# Side-chain replacements in a minibinder against an EF-hand domain-containing protein

Target, an EF-hand domain-containing protein or one domain of it: MIKGRLKNGFDIILQDEAVDDFEVFEALCDLEGDDADMKQILFIYRRLLGKEQYEALKAYLTEKDGRISLTEMMEILEEILGMSNETKNS

Starting minibinder, 89 residues: DSEEERLRIRTAQVLGFVDSLERHIRRIERKLRRGESFRKLRLKIHNGRIAALLTMLIYSDLPEEYQRLLDRVLEGFDAVEEAVDEAEQ

Predicted structure:
Amino acid sequence: MIKGRLKNGFDIILQDEAVDDFEVFEALCDLEGDDADMKQILFIYRRLLGKEQYEALKAYLTEKDGRISLTEMMEILEEILGMSNETKNS
Amino acid sequence: DSEEERLRIRTAQVLGFVDSLERHIRRIERKLRRGESFRKLRLKIHNGRIAALLTMLIYSDLPEEYQRLLDRVLEGFDAVEEAVDEAEQ
């Protein structure tokens, strides 16, 4: 279990098992294609955070900014994965 | 199956992903030269960065040299993003 705080102030909890998942591996394989596939990004997001945290993050951003930026969501996912890598690679 | 065989398979997988991501960077560079939308290029760059970071996480059990390869891939995405930023100015 990895606990962290995003730059925007939102607290997250990641389960270690989230990436030991064949469907996450399939999503990674699909991401290596030519076209950006936003469905795979959403799938990875939901699998890493779970439904409750994912919905809470969206609500947090909506309350703070009045809308949810696609670019911001992708940057946040990069931040989440960066935290996970720092913990796993220590 | 042996631990050695498992590591050999996983090593081949990570090297395949590194190669695929490096090709993705070159496709983005080509699209930039052809005048592709800056917004679309930035989305492709974010997509590639996410894939590289996820690969690092999935294969964190492999020797550090593979993490360094993926760090260089991430540097590649940073460089092409800088090129997109300069072109947009």

The site is mostly helical, with a hydrophobic surface that includes target F25, L28, I41, M74 and L81, flanked by acidic residues such as E32, D34 and E78. The binder meets it mainly through helix 2, with support from helix 1. All structures and outcomes here are computed, and none has been checked by experiment.

## 1. L43V, L53N and M56Q

All three replacements sit on binder helix 2. L43 rests against target L70, L53 lies on target E78 and L81, and M56 grazes target N85 and N89.

Introduced together, they are a large setback for predicted binding, so the starting design stays the baseline. No reliable bound arrangement emerges. Losing the hydrophobic L53 side chain is a plausible cause, but the three effects cannot be separated.

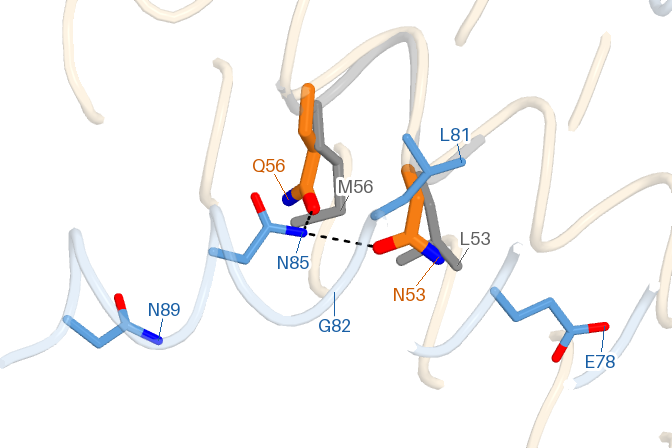
Binder L53N and M56Q near target E78, L81, N85 and N89, with old side chains gray, new ones orange and target residues blue. Here and below, any dashes link polar atoms that lie close in one sampled model; a bond that most other predictions lack is treated as absent in the text.

## 2. H24R, K31R and N47F

On binder helix 1, H24 brushes target G33 and D34, while K31 has no lasting contact. On helix 2, N47 touches target A36.

This variant is predicted to bind the target better, and all three replacements enter the baseline. Binder R24 hydrogen-bonds to the backbone of target L31, E32 and G33, and F47 packs against target L31, A36, D37, M38, I41 and M74. Both gripping the loop and covering hydrophobic surface could help, although binder L43 and H46 lose some packing.

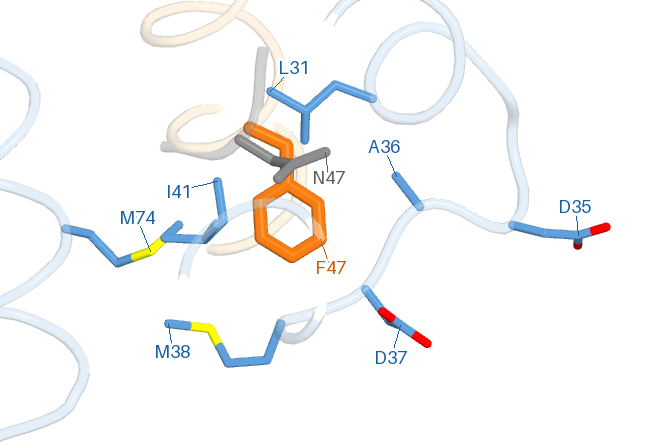
Binder N47F with target L31, A36, M38, I41 and M74.

## 3. R49L

Binder R49, on helix 2, lies against target E78 and forms a salt bridge with it.

Under R49L, predicted affinity goes down sharply, and the binder can no longer be placed with confidence. Leucine cannot pair with a carboxylate, so the lost charge interaction is the likely reason.

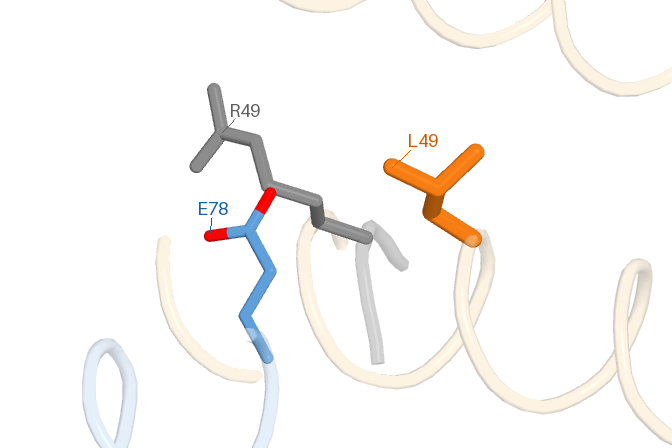
Binder R49L beside target E78.

## 4. L74E

Binder L74 sits on helix 3 and makes no regular contact with the target.

With L74E in place, modelled binding is much weaker than for the baseline. The glutamate also stays clear of the target, yet the bridge from binder R49 to target E78 disappears, along with some packing by binder L54 and L57. A charge here may disturb the helical bundle that positions helix 2.

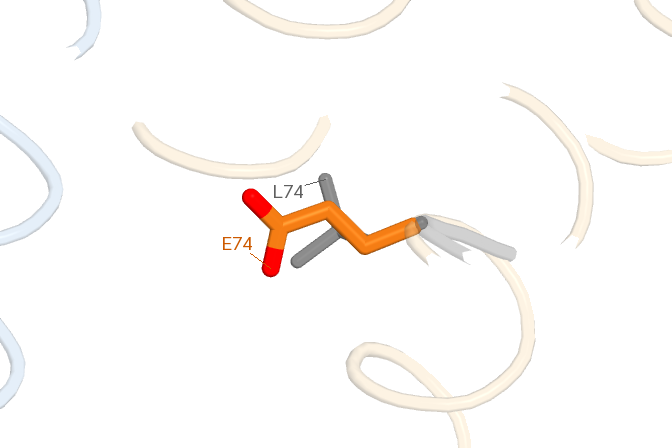
Binder L74E, with no target residue near enough to draw.

## 5. K44R, H46R and A51M

On binder helix 2, K44 has no steady partner, H46 touches target M74 and hydrogen-bonds to E78, and A51 sits against target L31.

Following these replacements, the complex shows severely impaired binding in the prediction. Binder R46 gains salt bridges to target E75 and E78, M51 still touches L31, and R44 remains free. However, binder S20 and R24 lose hydrogen bonds to target E32, and F47 leaves L31. The larger methionine may crowd that loop, though it is not tested alone.

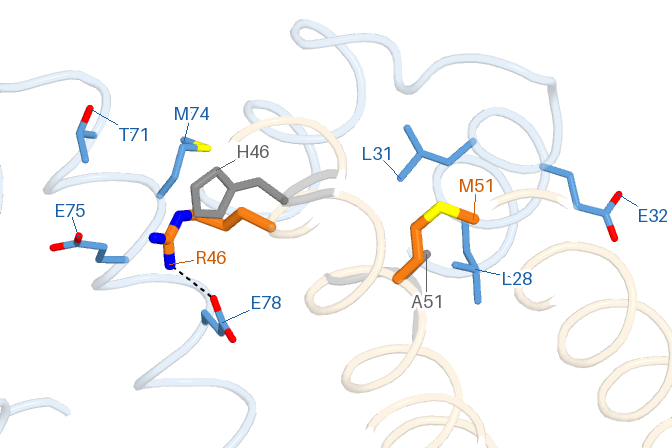
Binder H46R and A51M with target L31, E32, M74, E75 and E78.

## 6. R24H, F47I and L53F

Binder R24 holds the backbone of target L31 to G33, F47 covers the patch around target I41, and L53 lies on target E78 and L81.

Together these replacements greatly weaken predicted binding. Binder H24 lets go of the loop, I47 touches only target I41, and F53 additionally reaches target G82. The bridge from binder R49 to target E78 is lost. The missing loop bonds or the bulk at 53 could be responsible, but no single replacement can be blamed.

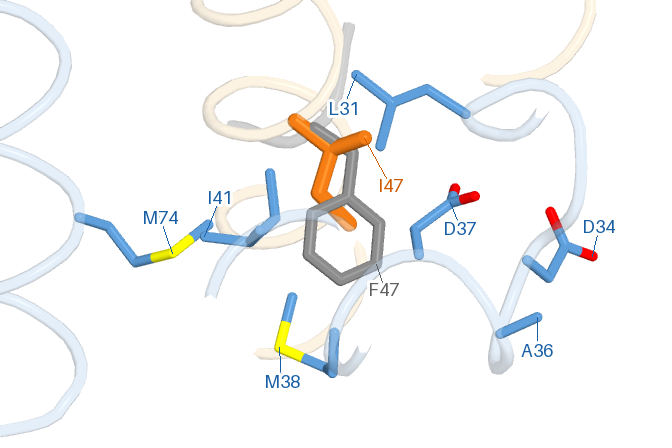
Binder F47I with target L31, A36, M38, I41 and M74.

## 7. A51I, I58G and Y59F

Along binder helix 2, A51 touches target L31, I58 skims target V19, V24 and L28, and Y59 grazes target F25.

The combination is a major setback for computed binding. Binder I51 keeps target L31, F59 packs against F25, and G58 only brushes it. As in candidate 5, a larger residue at 51 accompanies binder F47 leaving target L31 and R24 losing its bond to E32. Crowding is again plausible, and glycine may also destabilize the helix.

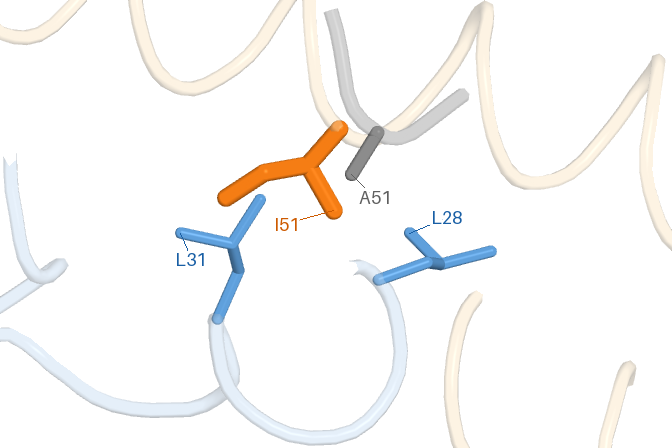
Binder A51I beside target L28 and L31.

## 8. L53N

Binder L53 packs against target E78 and L81 and makes a backbone hydrogen bond with N85.

The L53N variant is predicted to bind far worse. Asparagine keeps the L81 contact and the backbone bond but leaves E78, which also loses its bridge to binder R49. Leucine probably provides a nonpolar cover and steadies that charge pair. This replacement could account for much of the result in candidate 1.

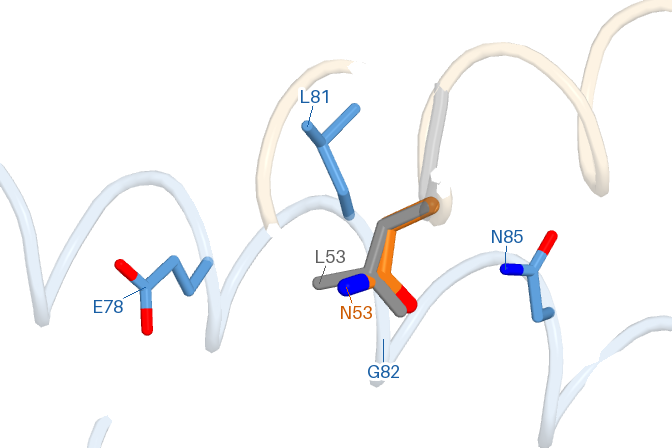
Binder L53N with target E78, L81, G82 and N85.

## 9. F47W

Binder F47 spans target L31, A36, D37, M38, I41 and M74.

Under F47W, expected affinity goes down. Tryptophan retains only A36, I41 and M74, and binder S20 loses its hydrogen bond to target E32, despite some new packing elsewhere. The larger ring seems to fit this patch less well.

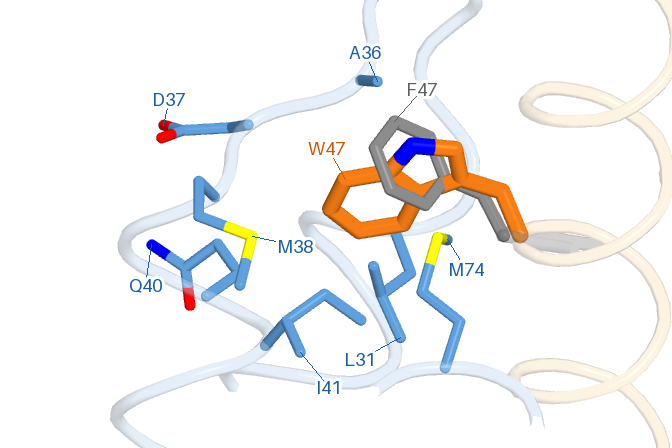
Binder F47W with target L31, A36, M38, I41 and M74.

## 10. F17E

Binder F17, on helix 1, rests on target F25, L28, C29 and E32.

With F17E in place, predicted binding is weaker than for the baseline. That packing vanishes, and the new carboxylate sits close to target E32. Lost hydrophobic contact and charge repulsion probably both contribute.

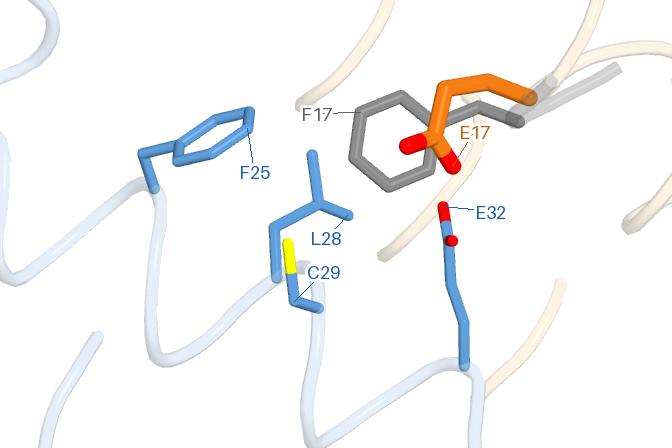
Binder F17E with target F25, L28, C29 and E32.

## 11. Y59A

Binder Y59, at the end of helix 2, makes only glancing contact with target F25.

Following Y59A, the modelled complex shows impaired binding. Alanine has no steady contact, binder I58 settles against F25, and binder A51 loses target L31. The ring may help seat this edge, though its light contact does not fully explain the result.

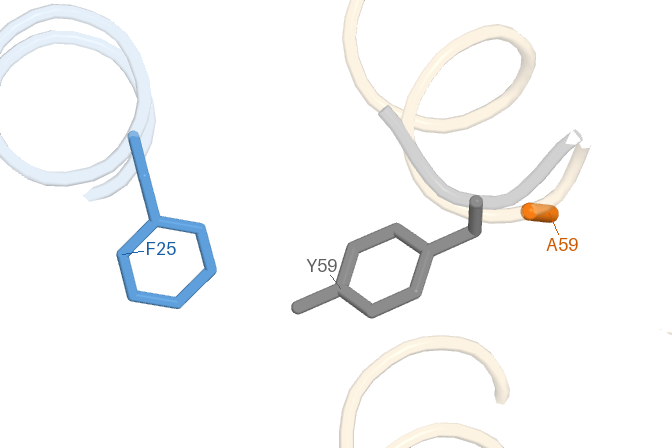
Binder Y59A beside target F25.

## 12. R27K, H46K and S60Y

Binder R27, on helix 1, forms a salt bridge with target D34. H46 engages target M74 and E78, and the loop residue S60 brushes target K88.

This set strongly weakens computed binding. Binder K27 keeps the bridge, K46 pairs with target E78, and Y60 packs against K88 with a backbone hydrogen bond. Meanwhile binder R24, F47 and I50 give up contacts, so the gains may come at the cost of overall fit. The cause is not isolated.

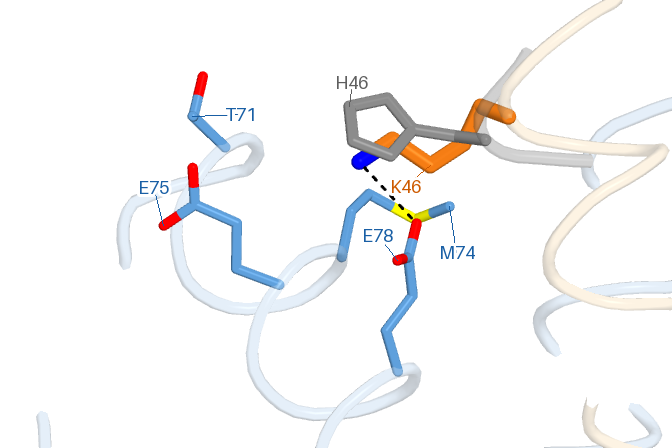
Binder H46K with target T71, M74, E75 and E78.

## 13. F47K, I50V and L54A

These positions form the hydrophobic middle of binder helix 2. F47 covers the target I41 patch, I50 touches target I41, M74, L77 and E78, and L54 meets target V24, L28, I44 and L81.

The three together are a setback for predicted binding. Binder K47 forms a salt bridge with target D37, but V50 leaves I41, A54 reaches only F25 and L28, and binder F17 loses packing. The new polar contacts probably do not repay the reduced hydrophobic bulk.

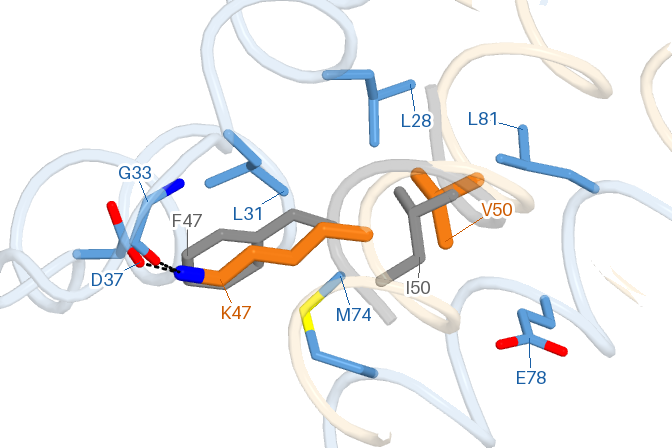
Binder F47K and I50V with target L31, D37, M74, E78 and L81.

## 14. L54I

Binder L54 nestles among target V24, L28, I44 and L81.

The L54I variant is expected to bind much worse. Isoleucine keeps all but V24, while binder R24 and A51 lose contacts with the target loop. Branching nearer the backbone may alter how the helix sits, though the contact changes are modest for so large a drop.

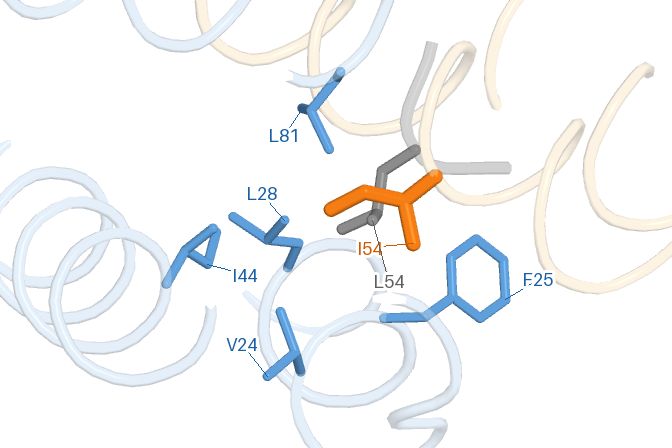
Binder L54I with target V24, L28, I44 and L81.

## 15. F47I

The baseline is still candidate 2, where binder F47 touches target L31, A36, D37, M38, I41 and M74.

Under F47I alone, predicted affinity goes up, and this becomes the baseline. Isoleucine touches just A36 and I41, but binder H46 regains packing against target E75 and E78. A compact hydrophobic residue may let helix 2 settle better. The loss in candidate 6 therefore seems to depend on R24H, L53F or the combination.

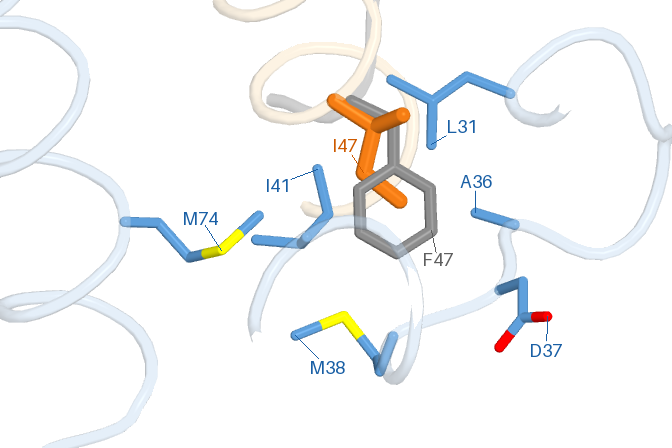
Binder F47I with target L31, A36, D37, M38, I41 and M74.

## 16. A83E

Binder A83, on helix 3, has no lasting contact with the target.

With A83E in place, modelled binding is stronger than for the baseline, and the replacement is kept. Glutamate makes no steady target contact either, but binder K44 gains a salt bridge to target D35. The effect is presumably indirect, and the contacts do not show how it arises.

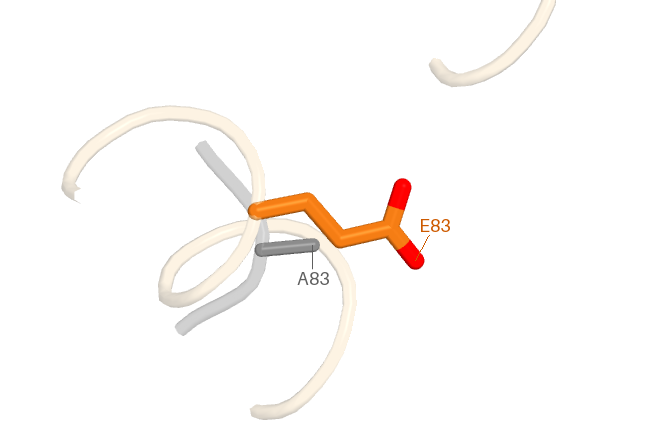
Binder A83E, with no target residue near enough to draw.

## What the predictions favor

The best design is candidate 16, carrying H24R, K31R, N47I and A83E: DSEEERLRIRTAQVLGFVDSLERRIRRIERRLRRGESFRKLRLKIHIGRIAALLTMLIYSDLPEEYQRLLDRVLEGFDAVEEEVDEAEQ

It is predicted to bind far better than the starting design, with a confidently modelled interface. In this complex, binder R24 forms a salt bridge with target D37.

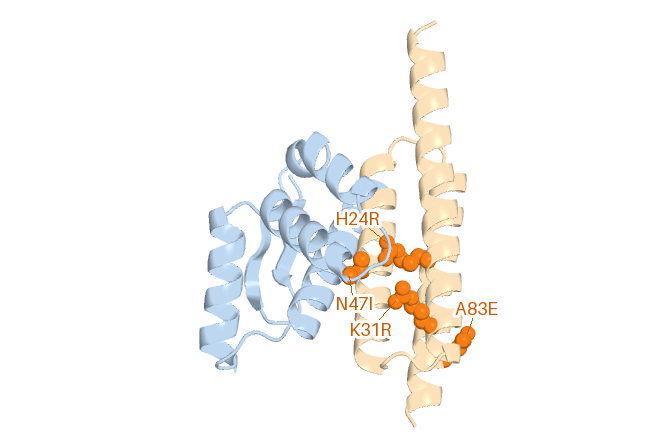
The final complex, with the target pale blue, the binder pale orange and the side chains that differ from the start as orange spheres.

The predictions favor a closely fitted hydrophobic face, made of binder I47, I50, L53, L54 and L57 on helix 2 and F17 on helix 1. Shape matters more than the length of a contact list. At 47, isoleucine beats phenylalanine, which beats tryptophan, whereas at 54 leucine is much preferred to isoleucine.

Around that face, the target's acidic residues suit binder R24, K44, H46 and R49. The clearest single-replacement evidence is for R49, beside target E78. Keeping binder A51 small and H46 unchanged also looks prudent, though both were varied only in combinations.

The predictions disfavor asparagine at binder 53, glutamate at 17 or 74, and trimming Y59 to alanine. Extra salt bridges do not rescue the candidates that lose packing elsewhere, and helix 3 positions can shift predicted binding either way without touching the target.